Scientist: The target is a RelE/ParE family toxin from a type II toxin-antitoxin system of Streptomycetaceae.

Its sequence: MSRYRITYSHRAETGLASLAPGVRTQVESQIARSVGNDPYGHGSAPVGKDKDLRDATIGRFVIIRYKITSNALVVTVLRAVAPW

The starting binder, a nanobody: QVQLVESGGGLVQAGGSLRLSCAASGYTYRNYPMGWYRQAPGKERELVAGILLGPSNTYYADSVKGRFTISRDNAKNTVYLQMNSLKPEDTAVYYCAAYIIGDTDRRYWGQGTQVTVSS

Here is the predicted structure of the unmutated complex.
Amino acid sequence: MSRYRITYSHRAETGLASLAPGVRTQVESQIARSVGNDPYGHGSAPVGKDKDLRDATIGRFVIIRYKITSNALVVTVLRAVAPW
Amino acid sequence: QVQLVESGGGLVQAGGSLRLSCAASGYTYRNYPMGWYRQAPGKERELVAGILLGPSNTYYADSVKGRFTISRDNAKNTVYLQMNSLKPEDTAVYYCAAYIIGDTDRRYWGQGTQVTVSS
């Protein structure tokens, strides 16, 4: 379905597990559709100097941090947090 | 170490306006969630308005919707709270907060700025 394969670190899975199950499903689906097809997209921003380490807002309240391995077409979600 | 400095508080009559500012320093990554909380005497600190990564990724408590507007100037690393149509029940200490994702996630707080709305 997406250009990039989405993988999740243990820490990202722990963050997703803290969400209500319906919210988690929606967040994972949005990651696949948005980040999975355009991981450098307008809704994301690099973390510091690394253009391949990015933060993006998913839905209304969730922020993910992810790493792009573009030569392998993989996005690894490193963190998922709800700051409020 | 992130430091947050609020300004713009004061005494204002009901129906008036104030603009709060929060300048952040000490962290080079500029695009992180920021928000305004308030705490009235004898009450718990409550989230009033928040801004995530994009300019339209905003949240408002029901009690302030339509009256308060949060915005961010990333070039100045500053977040603003425009408060219009102020009411006595808006009287509180207003705190700026920033949420930094790292090895240990941290929420940083400013020292607070007093807003007093008189009848």
């Amino acid at each position: 379905m997406s250009r990039y394969r989405i993988t999740y670190s243990h820490r990202a899975e722990t963050g997703l597990a803290s969400l209500a199950p319906g919210v988690r499903t929606q967040v994972e689906s949005q990651i696949a559709r948005s980040v999975g097809n355009d991981p450098y997209g307008h809704g994301s921003a690099p973390v510091g100097k690394d253009k391949d380490l990015r933060d993006a807002t998913i839905g209304r309240f969730v922020i993910i941090r992810y790493k792009i391995t573009s030569n392998a077409l993989v996005v690894t979600v490193l963190r998922a947090v709800a700051p409020w | 170490q992130v430091q947050l400095v609020e300004s713009g508080g004061g005494l204002v009559q009901a129906g008036g306006s104030l603009r709060l500012s929060c300048a952040a320093s000490g962290y080079t990554y500029r695009n992180y969630p920021m928000g305004w909380y308030r705490q009235a005497p004898g009450k718990e600190r409550e989230l009033v308005a928040g801004i995530l990564l994009g300019p339209s990724n905003t949240y408002y408590a029901d009690s302030v919707k339509g009256r308060f507007t949060i915005s961010r100037d990333n070039a100045k690393n500053t977040v603003y709270l425009q408060m219009n149509s102020l009411k006595p029940e808006d009287t509180a200490v207003y705190y700026c907060a920033a949420y930094i994702i790292g090895d240990t996630d941290r929420r940083y707080w400013g020292q607070g700025t007093q807003v007093t709305v008189s009848s």

What is the site like?

Colleague: It is mostly strands and loops, with hydrophobic Phe61, Ile63, Val81, Pro83 and Trp84 alongside charged Asp55, Arg65 and Arg79. A helix adds Arg11. All structures and binding effects here are computed predictions, not experimental findings. Mutations are always in the binder, which is numbered sequentially rather than by an antibody scheme.

Scientist: Evaluate tyrosine 99 to phenylalanine, in CDR3, against the starting design.

Colleague: It is predicted to match it, so the start remains the working design. Either ring rests on the target's Val81 and Pro83, suggesting the hydroxyl is dispensable.

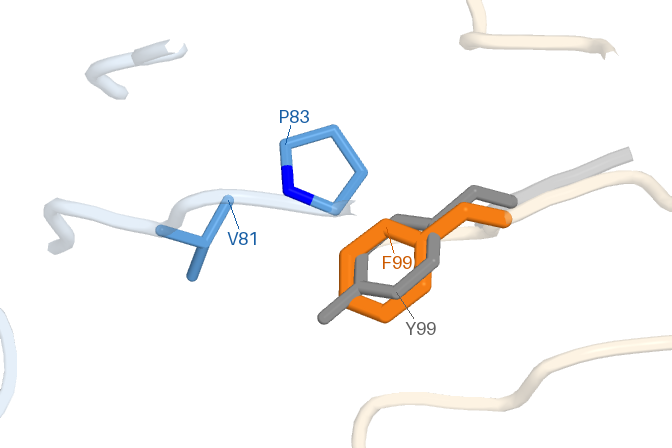
Tyrosine 99 to phenylalanine beside target Val81 and Pro83, with the old side chain gray, the new orange and target residues blue. Throughout, dashed lines are the polar contacts of just the one model drawn; the text follows the consensus of the predictions, so the two can differ.

Scientist: How would you describe the combined impact of tyrosine 29 to tryptophan, glycine 50 to methionine, leucine 53 to histidine and glycine 102 to glutamine?

Colleague: Strongly negative, by prediction. Tyr29 originally hydrogen-bonds to target Asp55, and Leu53 lies against target Asp55, Ala56 and Ile63. Bulkier replacements may not fit, but this candidate cannot be placed reliably, so the cause is unclear.

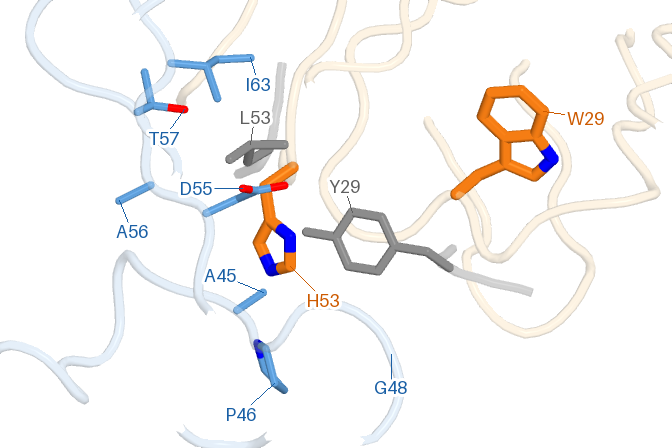
Leucine 53 to histidine and tyrosine 29 to tryptophan, overlaid on the earlier pose near target Gly48, Asp55 and Ile63.

Scientist: True or false: combining proline 55 to glycine, asparagine 57 to proline, tyrosine 99 to phenylalanine and threonine 104 to proline weakens binding.

Colleague: True, it is expected to bind less tightly. Its placement is uncertain, as is the fate of Asn57's contact with target Thr57. Three mutations add or remove proline, which could reshape CDR2 and CDR3.

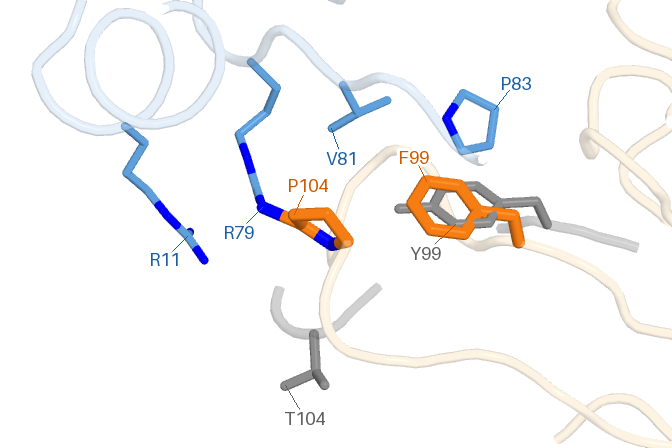
Tyrosine 99 to phenylalanine and threonine 104 to proline, with target Arg11, Arg79, Val81 and Pro83.

Scientist: How does asparagine 57 to proline alone compare with the working design?

Colleague: It is predicted to outperform it, and is carried forward. Position 57 gives up its contact with target Thr57, but the binder's Leu53 gains a backbone hydrogen bond to that residue, and Leu52 reaches target Pro83. Proline restricts the backbone, so it may help by positioning its CDR2 neighbours.

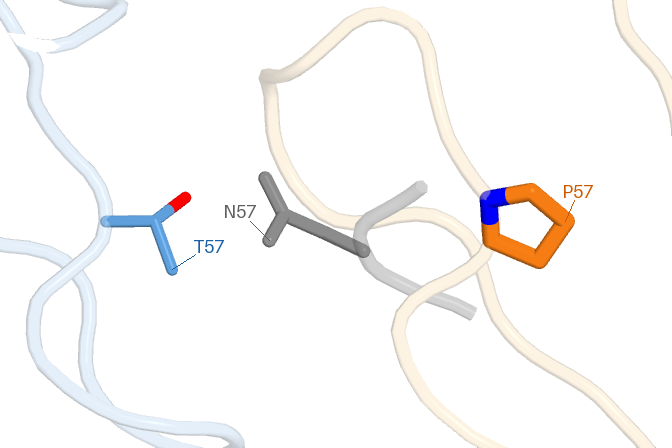
Asparagine 57 to proline, with target Thr57.

Scientist: What is the impact of tyrosine 29 to phenylalanine, in CDR1?

Colleague: Sharply negative, as modelled. Tyr29 leans on the target's Val47 and Gly48, while phenylalanine holds no lasting contact. The hydroxyl appears important, although it makes no hydrogen bond to target Asp55 in this working design.

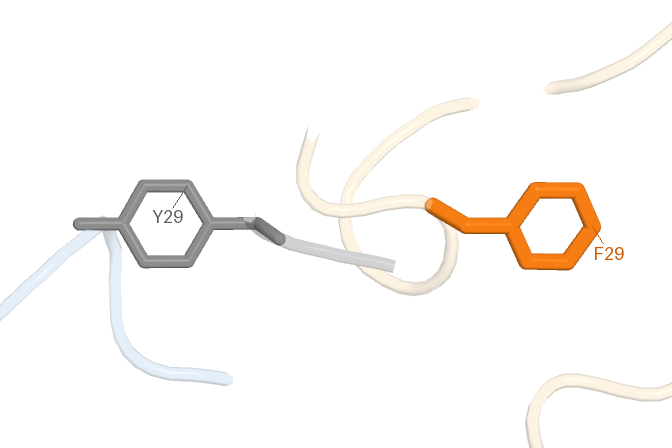
Tyrosine 29 to phenylalanine, with the old binder overlaid on the new pose.

Scientist: True or false: leucine 52 to isoleucine, tyrosine 59 to serine, threonine 104 to alanine and aspartate 105 to methionine together loosen binding.

Colleague: True, and the predicted loss is large. No dependable structure emerges to single out a cause. At risk are Leu52's broad hydrophobic contacts and Tyr59's packing against target Phe61, and methionine cannot reproduce Asp105's salt bridge to target Arg79.

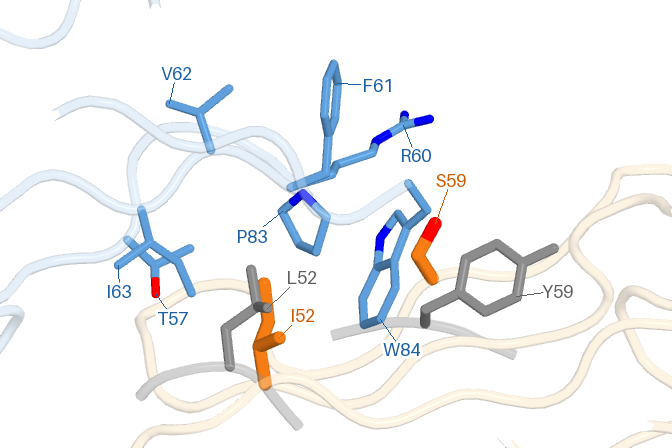
Leucine 52 to isoleucine and tyrosine 59 to serine, with target Phe61, Ile63, Pro83 and Trp84.

Scientist: Evaluate serine 56 to glycine, in CDR2.

Colleague: It is expected to beat the working design, and is kept alongside Pro57. Serine has no stable contact and glycine only grazes target Thr57, so the benefit may come from backbone freedom. Pro57 now meets target Thr57 and Arg60, and Tyr29 regains its bond to target Asp55, though some contacts go, including Leu53's backbone bond.

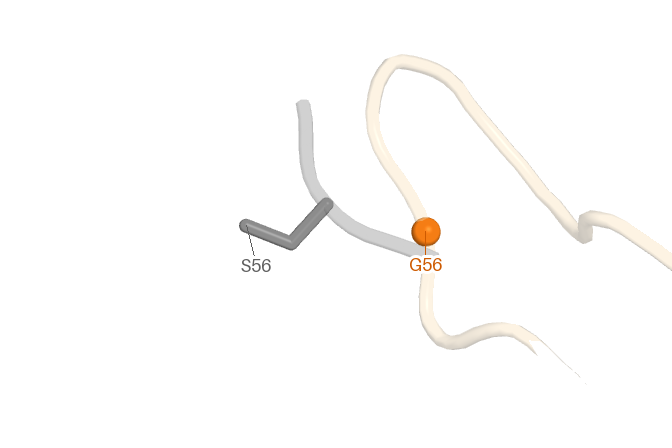
Serine 56 to glycine, with no target residue near enough to draw.

Scientist: How would you describe the effect of tyrosine 99 to glutamine?

Colleague: Very negative, the predictions say. Glutamine still touches target Val81 and Pro83, but the binder's Ile101 leaves that valine and Tyr29 loses its hydrogen bond. A flexible polar chain probably covers this nonpolar patch less well than a ring.

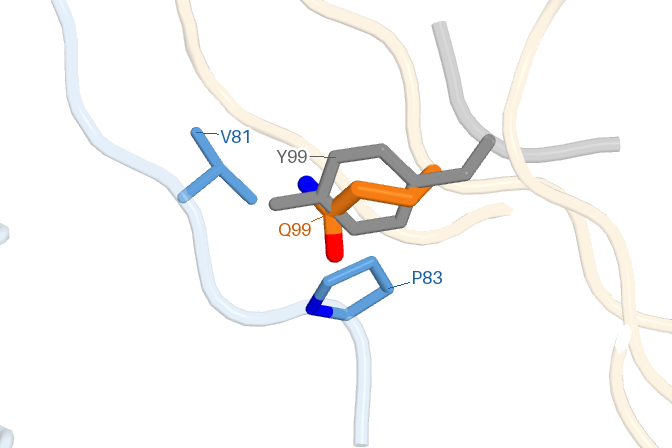
Tyrosine 99 to glutamine, with target Val81 and Pro83.

Scientist: True or false: the tyrosine 29 to isoleucine candidate binds less tightly than the working design.

Colleague: True, its computed binding is far weaker. Both the packing against target Val47 and the bond to target Asp55 disappear. Isoleucine has no polar tip and is probably too short to reach.

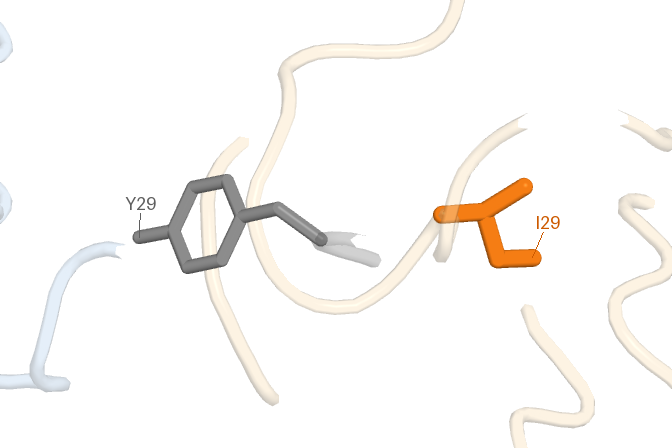
Tyrosine 29 to isoleucine, with the old binder superimposed on the new pose.

Scientist: How does tyrosine 99 to phenylalanine compare now, with Gly56 and Pro57 present?

Colleague: It is predicted to match the working design, so tyrosine stays. Contacts with target Val81 and Pro83 persist. Set beside glutamine, this points to the ring as the useful part.

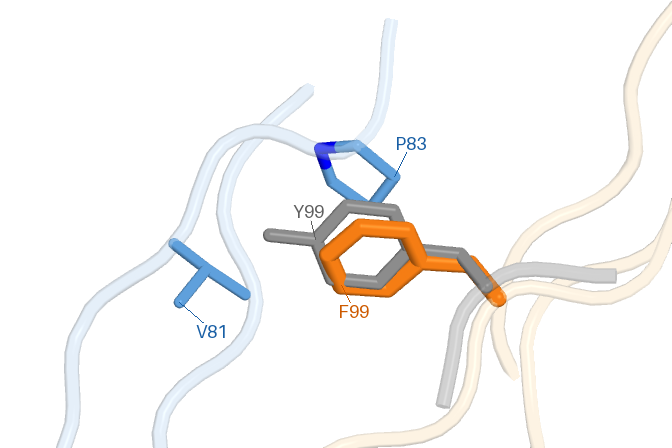
Tyrosine 99 to phenylalanine, with target Val81 and Pro83.

Scientist: And the impact of tyrosine 29 to leucine?

Colleague: Heavily negative, by prediction. Leucine also loses hold of target Val47 and Asp55, so hydrophobicity alone seems insufficient here.

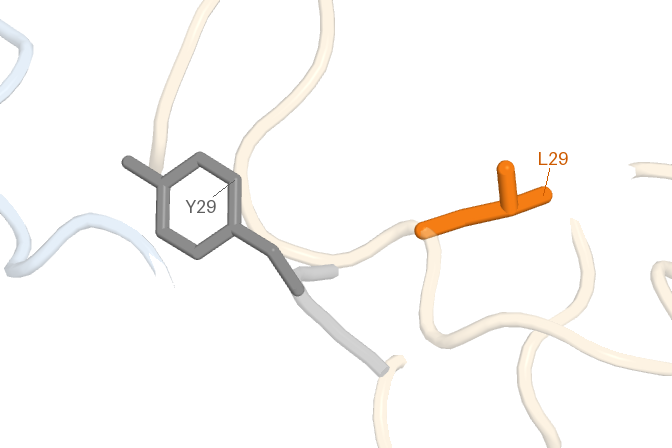
Tyrosine 29 to leucine, with the old binder laid over the new pose.

Scientist: True or false: binding weakens with proline 33 to glutamate, glycine 50 to serine, leucine 53 to phenylalanine and tyrosine 99 to valine.

Colleague: True, it is expected to weaken greatly. Pro33 normally nestles against target Ile63, Pro83 and Trp84, where burying a charge could be costly, and valine removes the ring at 99. Without a trustworthy structure, those remain guesses.

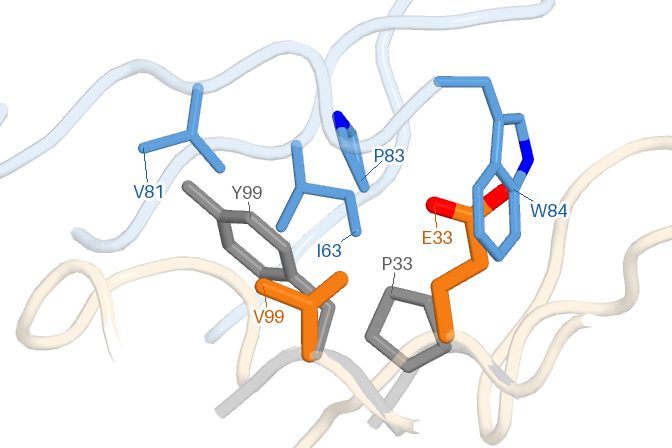
Proline 33 to glutamate and tyrosine 99 to valine, overlaid on the earlier pose with target Ile63, Val81, Pro83 and Trp84.

Scientist: Evaluate glycine 102 to arginine, in CDR3.

Colleague: Its modelled binding matches the working design's, and it is not kept. The hydrogen bond to target Arg79 uses the binder's backbone, which may be why it survives a new side chain.

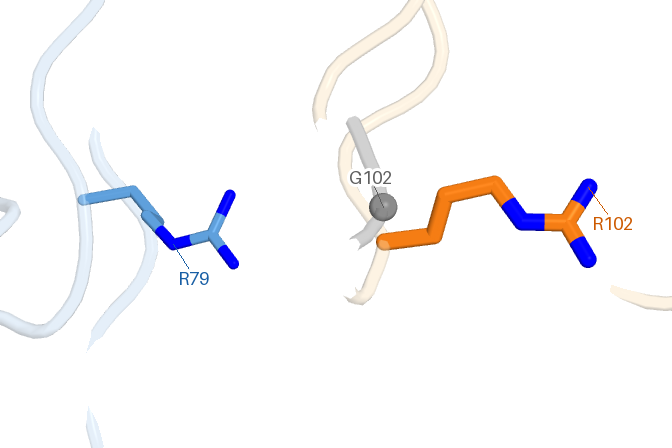
Glycine 102 to arginine, with target Arg79.

Scientist: What is the joint impact of tyrosine 29 to phenylalanine, glycine 50 to methionine, leucine 52 to asparagine and leucine 53 to valine?

Colleague: Strongly negative, as computed. The binder shifts, and its positions 29 and 53 disengage. Asn52 touches target Thr57 and Phe61 but lacks leucine's contacts with target Pro83 and Trp84. Met50 reaches target Phe61 and Trp84, apparently without compensating.

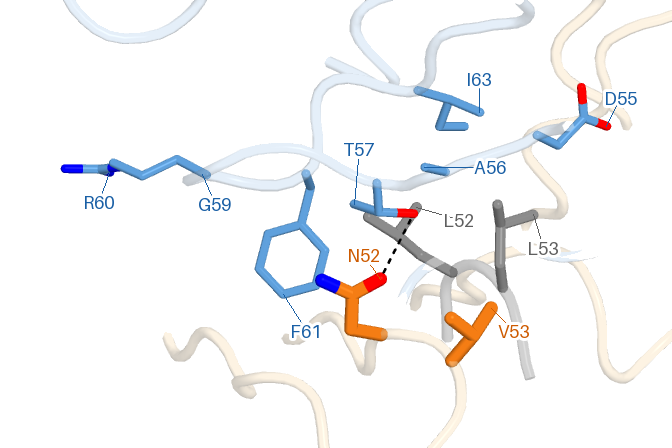
Leucine 52 to asparagine and leucine 53 to valine, with target Asp55, Thr57, Phe61 and Ile63.

Scientist: True or false: isoleucine 101 to leucine, in CDR3, makes binding less tight.

Colleague: False; predicted binding is roughly equal, and isoleucine stays. Both isomers lie against target Arg65, Arg79 and Val81, so the exact branching seems unimportant.

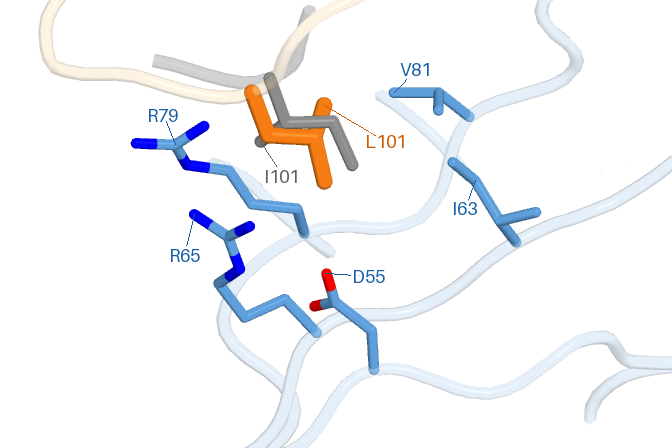
Isoleucine 101 to leucine, with target Arg65, Arg79 and Val81.

Scientist: Evaluate tyrosine 29 to aspartate, proline 57 to asparagine, tyrosine 99 to phenylalanine and glycine 102 to serine together.

Colleague: This candidate is predicted to fall far below the working design. Asp29 puts a negative charge near target Asp55, replacing a hydrogen bond with likely repulsion. Undoing Pro57 may add to the loss, while binder positions 99 and 102 keep their contacts.

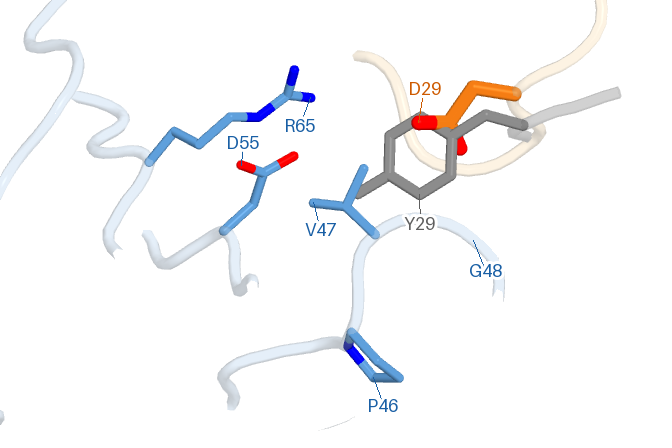
Tyrosine 29 to aspartate, with target Val47, Asp55 and Arg65.

Scientist: How would you describe the impact of methionine 34 to leucine, in CDR1?

Colleague: Negligible, by prediction, so the working design stands. Either residue only brushes target Trp84, leaving little to gain or lose.

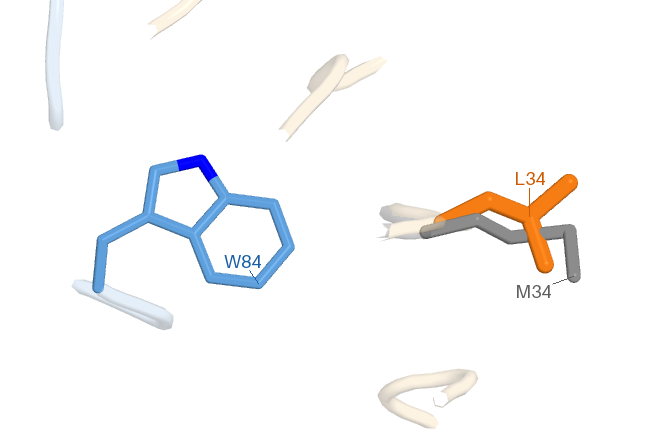
Methionine 34 to leucine, with target Trp84.

Scientist: True or false: arginine 30 to threonine, glycine 54 to asparagine, tyrosine 99 to phenylalanine and arginine 107 to phenylalanine together weaken binding.

Colleague: False; this candidate is expected to bind more tightly, and all four are kept. In CDR3, Arg107's hydrogen bond to the backbone of target Pro83 gives way to Phe107 lying against target Trp84. Binder positions 30 and 54 make no lasting contact before or after, and Phe99 packs as tyrosine does. Leu52 and Leu53 gain contact with target Thr57, while Tyr29 loses its bond to target Asp55. The new aromatic pairing plausibly helps, but no candidate isolates it.

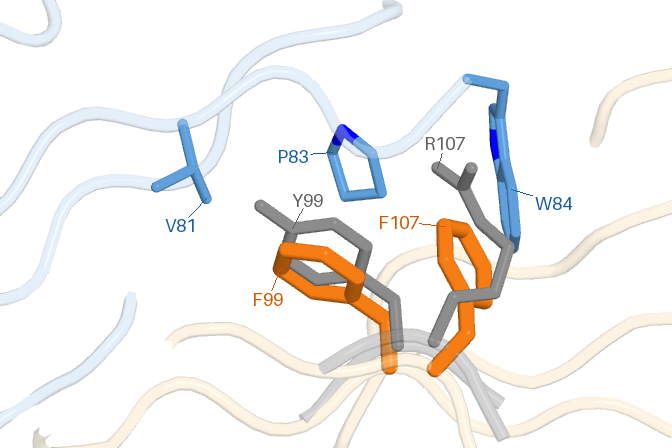
Tyrosine 99 to phenylalanine and arginine 107 to phenylalanine, with target Val81, Pro83 and Trp84.

Scientist: Which design is best overall?

Colleague: That one, with far better predicted binding than the start. It carries Thr30, Asn54, Gly56, Pro57, Phe99 and Phe107.

Its sequence: QVQLVESGGGLVQAGGSLRLSCAASGYTYTNYPMGWYRQAPGKERELVAGILLNPGPTYYADSVKGRFTISRDNAKNTVYLQMNSLKPEDTAVYYCAAFIIGDTDRFYWGQGTQVTVSS

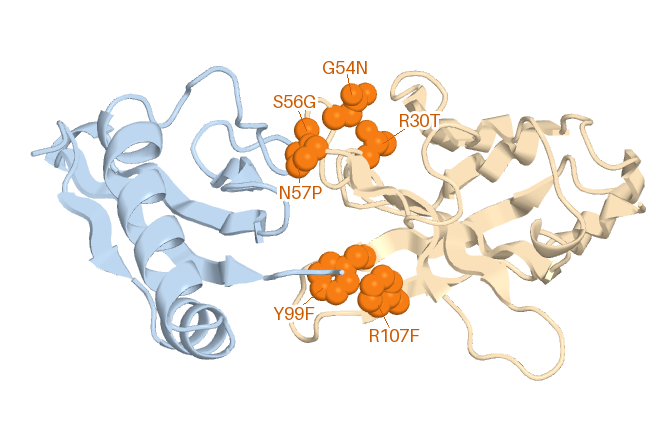
The final complex, with the target pale blue, the binder pale orange and side chains that differ from the start as orange spheres.

Scientist: So what does this target want from a binder?

Colleague: The predictions favor nonpolar cover for the target's Phe61, Ile63, Val81, Pro83 and Trp84. The binder supplies it through Pro33, Leu47, Leu52, Leu53, Tyr59, Phe107 and an aromatic ring at 99. They also favor tyrosine at 29, whose ring meets target Val47 and which, in the final design, hydrogen-bonds to target Arg65. Gly56 and Pro57 appear to help by shaping CDR2.

Facing the target's arginines, the favored CDR3 has isoleucine or leucine at 101, backbone hydrogen bonds from 101 to 103, and Asp105's salt bridge. The predictions argue against replacing Tyr29 or putting glutamine at 99. Less certainly, since those mutations come in groups, they also discourage a charge at 33 and swapping out the leucines at 52 and 53.